Q: What surface does this nanobody cover on its target, a TfoX C-terminal domain-containing protein from the Bacteroidota/Chlorobiota group?

Target: MSKKKIKNTALQKIKNLGPVSTIWLNSIDVHTIDDIKKLGPIVIYHMLKAHGYNVNILMVYALQGAIMDCHWNEIPDKLKKEFQKEIKNNSMKFI

Starting binder: QVQLQESGGGLVQAGGSLRLSCAASGNISSIYYIGWYRQAPGKEREFVAAITRRGKLFYADSVKGRFTISRDNAKNTVYLQMNSLKPEDTAVYYCASGALKYWGQGTQVTVSS

This is the structural model for those sequences.
């Protein structure tokens, strides 16, 4: 077993996630793809907003793509619309 | 899985306090967070607060400084202490987990002016 194999589970190895999103996710105690799967894109979005980041729907698409191991623009349009409704429902009532 | 049960709601005058409880049962080891959400009649459900397995806390801007989330691991229960309550806090409060897959049945909070 090599040490490199263990380190390959870090966020920096995950599709759609770059240095900035990795920093944001680490700040809310999200460190692995398993963390992303267990919380889900919508919960992470709420945590990031609550933590003070100016996140939008593109972050939700990036997280879902990471879960599905696909590029964020390859997420089915039906699923994108479902996320848009969910974000609208939750964000419209916070203010 | 996981079963969630809210309690502690009620009627309170503006400026008052309530403490809500979210008791978890079932596969407790699979719980990575507990989040509180609320929904007023005719309005959309909204995020209120969350606590993660490692104890990190998150609050919506509308409740920061008034609400405090905490956890009692021995009782598998998360608390939401709500102080300085306003009529705008009137809603059914739900706890949720499992990427919003598991929800309690809700507890009514009514804040009179």
């Amino acid at each position: 077993m090599s040490k490199k194999k263990i380190k390959n589970t870090a966020l920096q190895k995950i599709k759609n996630l770059g240095p900035v999103s990795t920093i944001w996710l680490n700040s809310i105690d999200v460190h692995t793809i398993d963390d992303i799967k267990k919380l889900g894109p919508i919960v992470i979005y709420h945590m990031l907003k609550a933590h003070g980041y100016n996140v939008n729907i593109l972050m939700v698409y990036a997280l879902q793509g990471a879960i599905m191991d696909c590029h964020w623009n390859e997420i089915p349009d039906k699923l994108k619309k479902e996320f848009q409704k969910e974000i609208k429902n939750n964000s419209m009532k916070f203010i | 899985q996981v079963q969630l049960q809210e309690s502690g709601g009620g009627l309170v005058q503006a400026g008052g306090s309530l403490r809500l409880s979210c008791a978890a049962s079932g596969n407790i080891s699979s719980i990575y967070y507990i989040g509180w959400y609320r929904q007023a009649p005719g309005k959309e459900r909204e995020f209120v607060a969350a606590i993660t397995r490692r104890g990190k806390l998150f609050y919506a801007d509308s409740v920061k400084g008034r609400f405090t989330i905490s956890r009692d691991n021995a009782k598998n229960t998360v608390y939401l202490q709500m102080n300085s309550l306003k009529p705008e806090d009137t809603a059914v409060y739900y706890c949720a987990s499992g990427a919003l897959k598991y929800w309690g049945q809700g507890t009514q909070v009514t804040v009179s002016s």

A: It covers a largely helical, hydrophobic patch with charged residues at the rim. Numbering runs sequentially along each chain rather than by an antibody scheme. All structures and binding changes here are computed, and none is confirmed by measurement.

Q: In the binder's CDR3, Ala99 grazes target Lys38, Leu39, Gly40 and Val43, while Leu100 packs against target Ile42 and Val43. Would A99N with L100Y hurt the predicted grip?

A: Yes, it would weaken it greatly. No reliable pose emerges, perhaps because larger, more polar side chains suit this hydrophobic spot poorly.

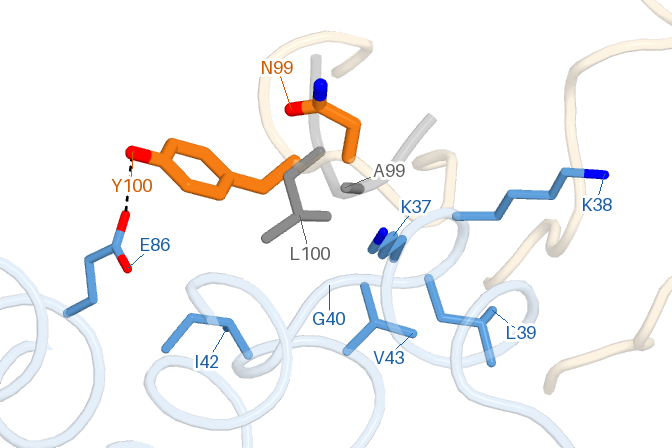
A99N and L100Y near target Leu39, Ile42 and Val43, with old side chains gray, new ones orange and target residues blue. The close-ups each come from a single predicted structure, whose polar contacts are dashed; a bond that most other predictions lack is treated as absent in the text.

Q: Binder Thr52, in CDR2, brushes target Asp29 and Met47. Does T52S, with L100P at the Ile42 and Val43 contact, bind more tightly?

A: No, predicted binding is much weaker, with no convincing placement. Proline may distort CDR3 and sacrifice leucine's packing, though serine could share the blame.

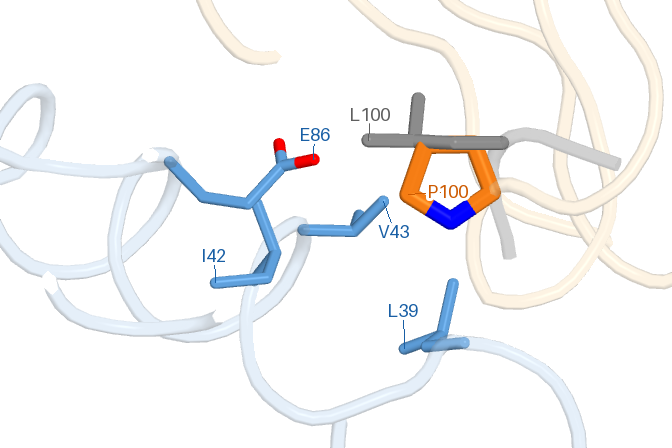
L100P near target Leu39, Ile42 and Val43.

Q: Binder Tyr32, in CDR1, packs and hydrogen-bonds with target Lys38, which Gly98 grazes. In CDR2, Phe58 rests on target Ile28, Met47 and Ala50, and Tyr59 skims that alanine. Are Y32D, F58K, Y59R and G98R likely to reinforce the interaction?

A: No, they likely undermine it badly. The mutant finds no dependable pose. Four new charges arrive together, and lysine seems a poor replacement for a ring among hydrophobic neighbours.

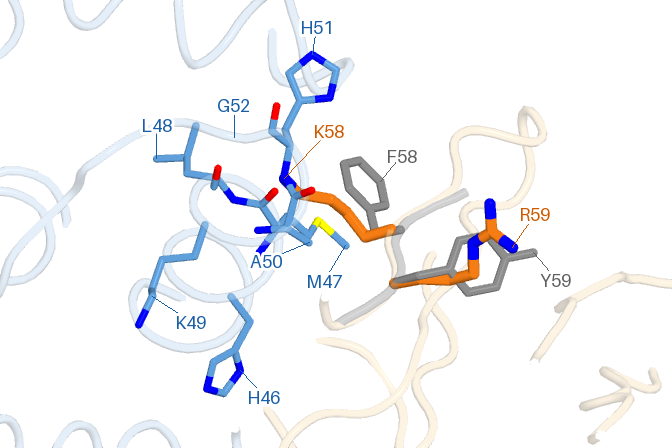
F58K and Y59R overlaid on the starting pose, near target Met47, Ala50 and His51.

Q: Changing those two rings again, is Y32G with F58Y harmful or helpful?

A: Very harmful in the prediction, which leaves the pose unresolved. Glycine gives up the side-chain contact with target Lys38 and may loosen CDR1, but the two effects cannot be separated.

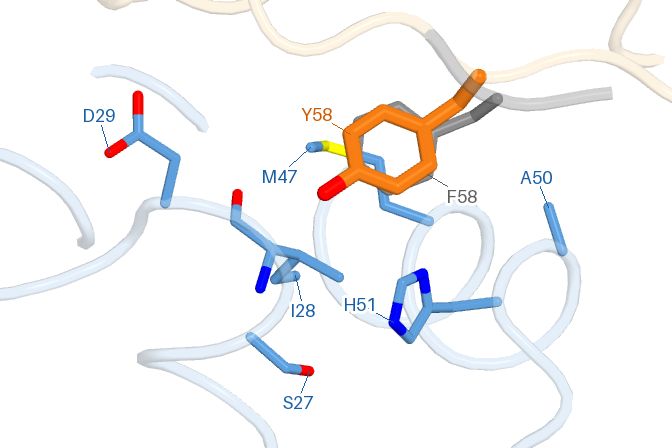
F58Y near target Ile28, Met47 and Ala50.

Q: Binder Lys56, in CDR2, hydrogen-bonds to the backbone of target Ser27 and leans on Ile28. If we make K56R with F58Y, do we lose affinity?

A: Yes, predicted affinity falls. Arg56 keeps both contacts and reaches target Asp29. Tyr58 bonds to the target's Ile28 backbone and packs on Ile28 and Met47, but leaves Ala50. These contacts do not clearly explain the decline.

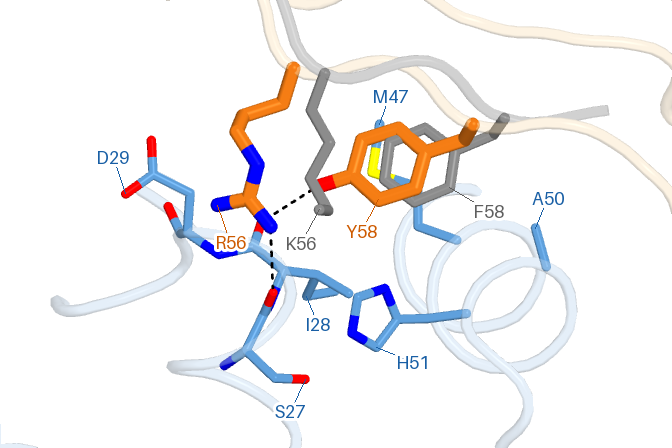
K56R and F58Y near target Ser27, Ile28, Asp29 and Met47.

Q: Would K56Y, G98D, A99L and L100F hurt the grip? They alter the contacts with target Ser27 and Ile28, and those from Lys38 to Val43.

A: Yes, modelled binding weakens sharply, and no trustworthy complex forms. Three adjacent CDR3 residues grow at once, which may crowd the surface.

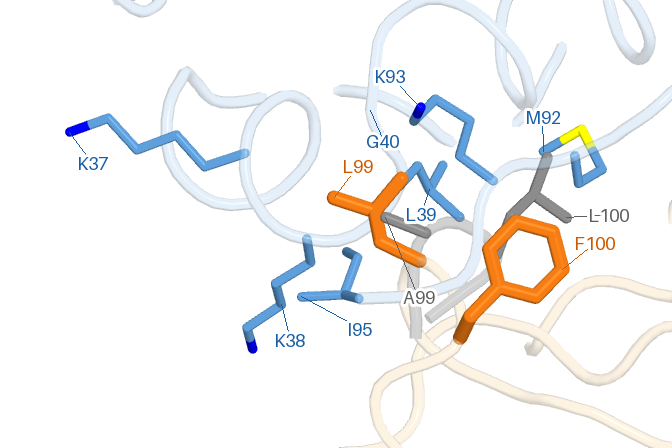
A99L and L100F near target Lys38, Leu39 and Met92.

Q: Binder Ala50, in CDR2, only just reaches target Met47. Does A50V bind more tightly when combined with Y32V and G98A, beside target Lys38, and Y59D, beside target Ala50?

A: Yes, it is predicted to, and this mutant becomes the current lead. Val50 packs against target Met47, Val32 has no steady partner, and Asp59 and Ala98 remain peripheral. Binder Tyr33 moves from target Val43 and Met47 to Lys38 and a hydrogen bond with Asp35. Framework Tyr37 trades its bond to target His46 for packing on Met92. Better filling beside Met47 may help, though no substitution is isolated.

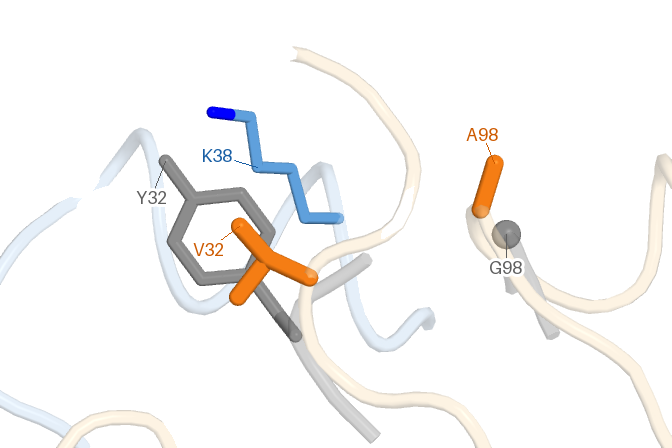
Y32V and G98A near target Lys38.

Q: Binder Val32 is now free, Thr52 hydrogen-bonds to target Asp29, and Phe58 touches target Ile28, Met47 and His51. Binder Arg53 forms salt bridges with target Asp34 and Asp35, close to the like-charged Lys38. Are V32Y, T52R, R53L and F58Y likely to reinforce the interaction?

A: No, they likely undermine it severely, leaving no credible pose. Leucine cannot replace those salt bridges, and arginine may be too long for position 52.

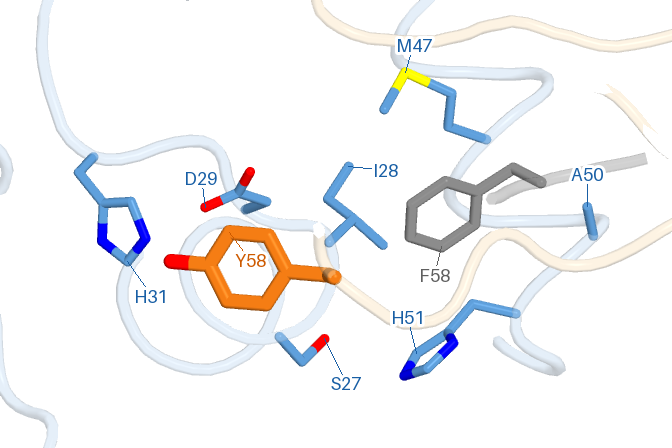
F58Y overlaid on the lead's pose, near target Ile28, Met47 and His51.

Q: Binder Tyr33 bonds to target Asp35 and packs on Lys38 and Leu39. Is Y33F, with F58Y at the Ile28, Met47 and His51 patch, harmful or helpful?

A: Helpful, by prediction, and both carry forward. Phe33 lies against target Asp29, Asp35 and Leu39. Tyr58 keeps the ring's packing, adds target Ala50, and hydrogen-bonds to His51 and the Ser27 backbone. Binder Lys56 and Asp61 gain salt bridges to target Asp29 and Lys49, respectively, while Arg53 loses its bridge to Asp34. The hydroxyl may help, but earlier F58Y mutants fared poorly, so context seems to matter.

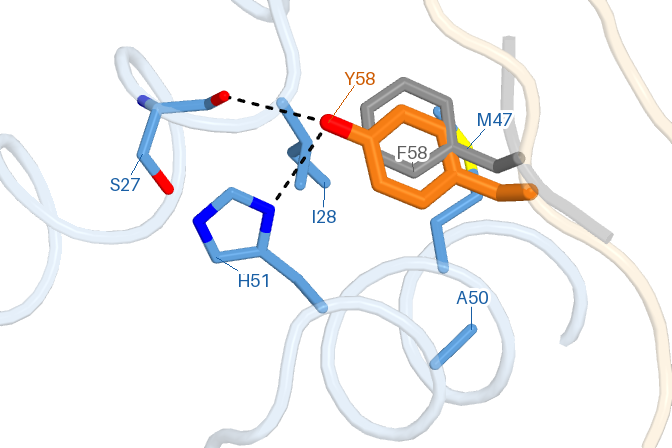
F58Y near target Ser27, Ile28, Met47 and His51.

Q: Binder Arg54 rests on target Asp29, Asp59 skims target Ala50, and Ala98 packs on target Leu39. If we make R54M, D59Y and A98V, and remove that hydroxyl with Y58F, do we lose affinity?

A: Yes, predicted affinity falls steeply and the pose shifts. Met54 and Tyr59 touch the same partners, but Val98 only grazes target Lys38. Phe58 keeps its packing without the hydrogen bonds, and binder Lys56 loses its salt bridge. Weaker polar anchoring is a plausible cause.

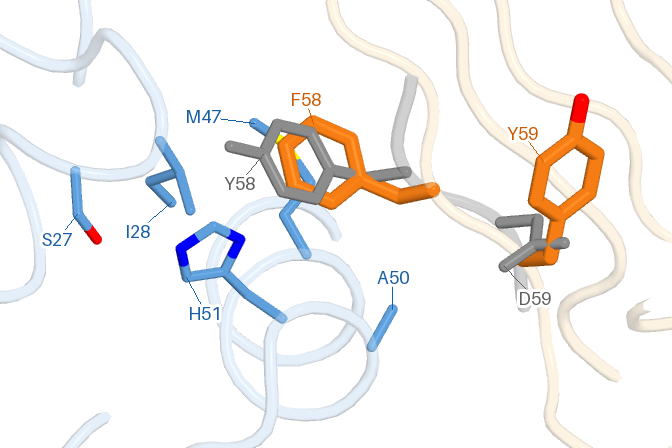
Y58F and D59Y near target Ser27, Met47, Ala50 and His51.

Q: Binder Phe33 touches target Asp29, Asp35 and Leu39, while Lys56 engages target Asp29 and the Ser27 backbone. Would F33Y with K56I hurt the grip?

A: Yes, predicted binding weakens greatly, with no settled pose. Earlier leads accommodate Tyr33, so suspicion falls on isoleucine, which can make neither of lysine's polar contacts.

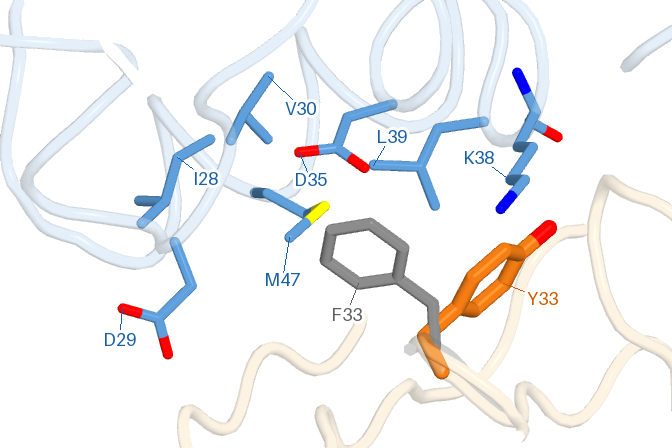
F33Y overlaid on the lead's pose, near target Asp29, Asp35 and Leu39.

Q: Binder Val50 packs on target Met47 and Arg53 pairs with target Asp35. Does V50I with R53P, plus F33R and A98E beside target Leu39, bind more tightly?

A: No, predicted binding is weaker, in a shifted pose. Ile50 still meets target Met47, and Pro53 rests on target Asp35, Lys38 and Leu39. Arg33 makes only glancing contact and Glu98 nothing steady. Losing the salt bridge, along with framework contacts to target Met92, probably contributes.

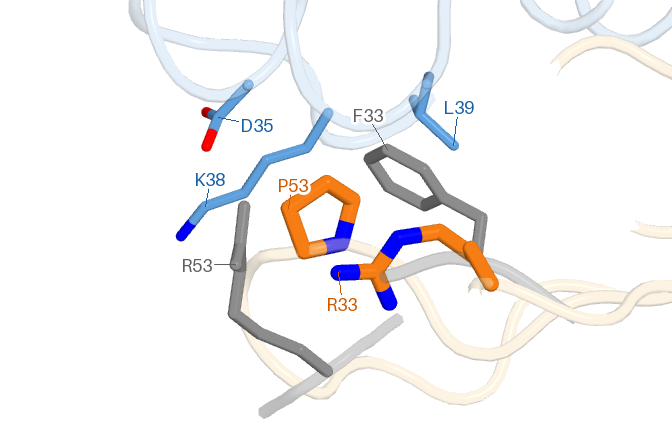
F33R and R53P near target Asp35, Lys38 and Leu39, with the previous binder overlaid on the new pose.

Q: Binder Thr52 bonds to target Asp29 and Tyr58 to Ser27 and His51. Binder Ala99 makes a backbone bond with target Lys38, and Leu100 now only brushes target Lys38, Met92, Phe94 and Ile95. Are T52V, Y58D, A99V and L100N likely to reinforce the interaction?

A: No, they likely undermine it heavily, and docking is uncertain. Valine lacks threonine's hydroxyl, and aspartate puts a charge beside hydrophobic target residues. Either could matter.

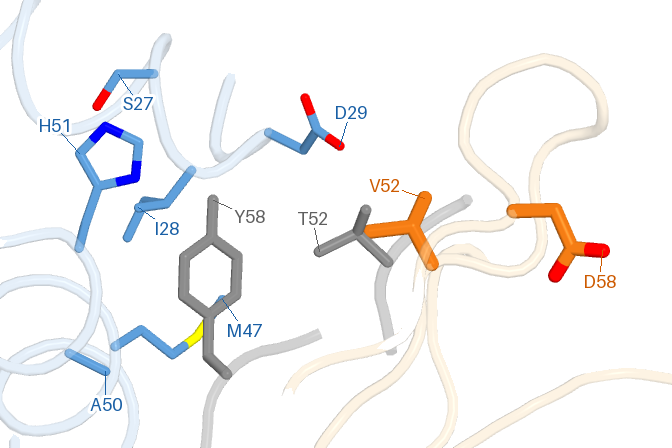
T52V and Y58D overlaid on the lead's pose, near target Ile28, Asp29 and Met47.

Q: Binder Lys101, in CDR3, lightly touches target Phe94. Is K101Y, with Y58Q at the Met47 and His51 patch, harmful or helpful?

A: Strongly harmful as modelled, with no reliable pose. Flexible glutamine may cover target Met47 poorly, though the new tyrosine could also be responsible.

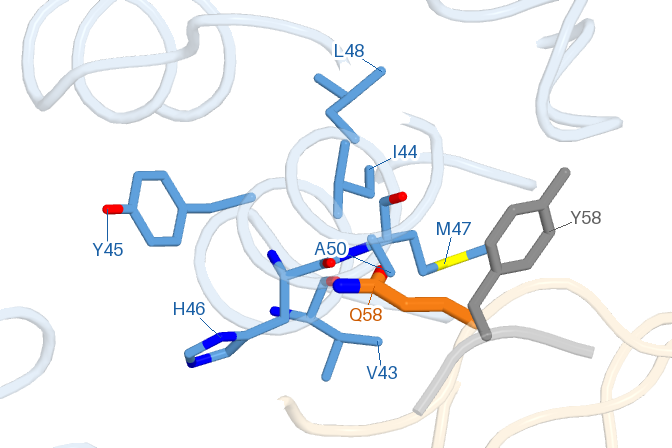
Y58Q overlaid on the lead's pose, near target His46, Met47 and Ala50.

Q: If we make T52L at the bond to target Asp29, and L100F at the light contact around target Met92, do we lose affinity?

A: Yes, expected affinity drops sharply, and no convincing complex appears. Leucine cannot offer that hydrogen bond, and both larger side chains may be hard to fit.

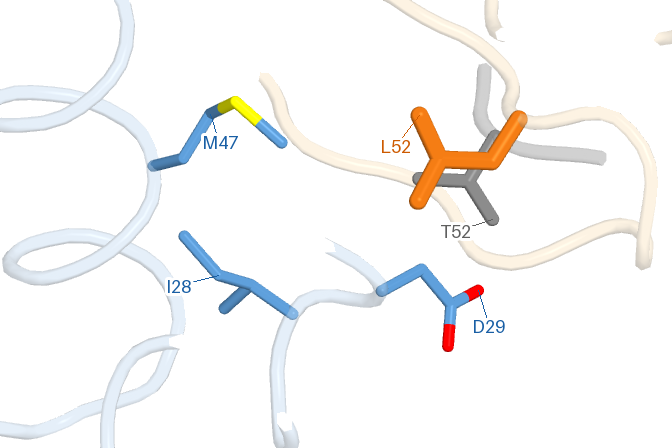
T52L overlaid on the lead's pose, near target Ile28, Asp29 and Met47.

Q: Binder Asp59 and Leu100 both touch lightly, at target Ala50 and around Met92. Would D59Y with L100V hurt the grip?

A: Yes, it would greatly weaken predicted binding. Tyr59 still skims target Ala50, Val100 has no steady partner, and binder Asp61 loses its salt bridge to target Lys49. Valine may be too short, but these modest changes hardly explain so large a drop.

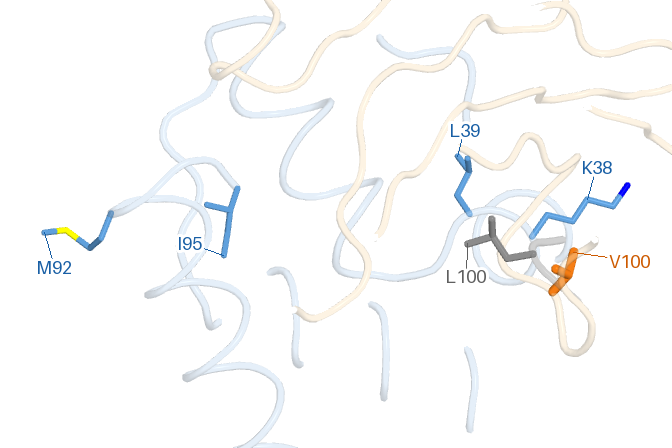
L100V near target Lys38, Leu39, Met92 and Ile95.

Q: Binder Phe33 covers target Asp29, Asp35 and Leu39, and Tyr58 spans target Ser27, Ile28, Met47, Ala50 and His51. Does F33N with Y58T bind more tightly than the current lead?

A: Yes, it is predicted to, and it takes the lead. Asn33 keeps target Leu39, while Thr58 packs on target Met47 and His51 and still hydrogen-bonds to the histidine. The pose shifts: binder Arg53 regains target Asp34 despite nearing Lys38, Arg54 bonds to the Asp29 backbone, and Lys56 releases Ser27. Smaller side chains may let CDR2 settle against the acidic rim.

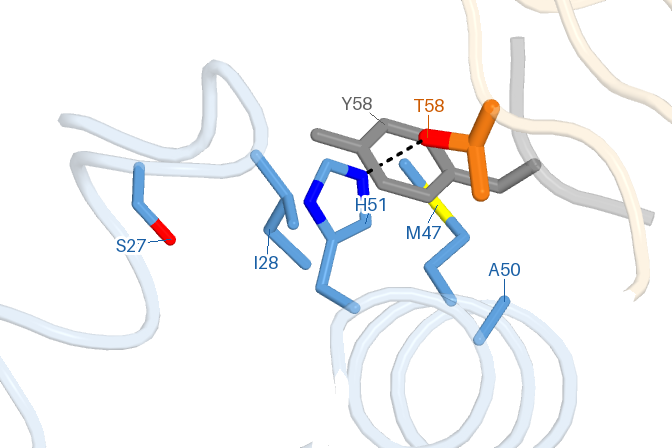
Y58T near target Ile28, Met47 and His51.

Q: Binder Leu57, in CDR2, grazes target His51, and Leu100 now nestles among target Ile42, Val43, Met92, Lys93 and Phe94. Are L57Y and L100I likely to reinforce the interaction?

A: No, they likely undermine it greatly, with no dependable pose. Isoleucine branches nearer the backbone and may fit that pocket poorly, although tyrosine's part is unknown.

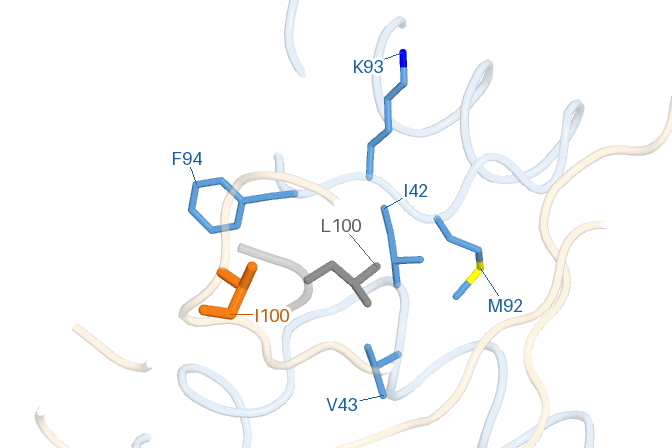
L100I overlaid on the lead's pose, near target Ile42, Val43, Met92 and Phe94.

Q: Which design comes out best overall?

A: The mutant carrying Y32V, Y33N, A50V, F58T, Y59D and G98A, which is predicted to bind far better than the start.

Its sequence: QVQLQESGGGLVQAGGSLRLSCAASGNISSIVNIGWYRQAPGKEREFVAVITRRGKLTDADSVKGRFTISRDNAKNTVYLQMNSLKPEDTAVYYCASAALKYWGQGTQVTVSS

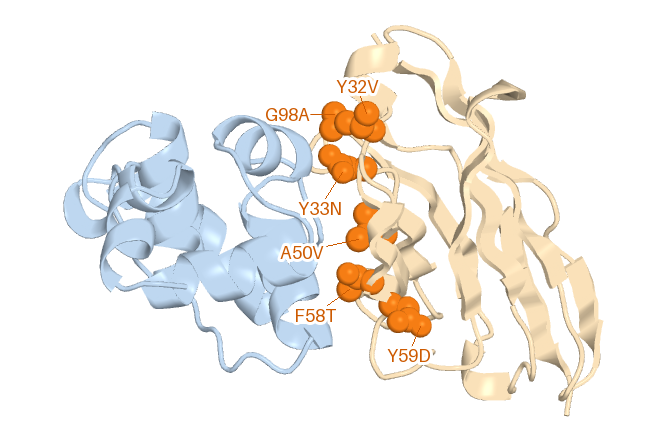
The final complex, with target pale blue, binder pale orange and side chains that differ from the start as orange spheres.

Q: What does this target want from a binder?

A: The predictions favor hydrophobic packing bordered by polar anchors. Binder Leu100 fills the pocket around target Ile42, Val43 and Phe94, and framework Tyr37, Arg45 and Trp103 gather on target Met92. Binder Val50 and Thr58 cover target Met47, with a hydroxyl at 58 reaching His51. At the acidic rim of target Asp29, Asp34 and Asp35, they favor threonine's compact hydrogen-bonding side chain at 52 and positive residues at 53, 54 and 56. Modest side chains suffice at 32 and 33, against target Lys38 and Leu39.

They disfavor replacing Leu100 or Thr52, enlarging Ala99, placing a charge at 58, and stripping positive charge from CDR2. Because every mutant combines substitutions, these preferences remain inferences.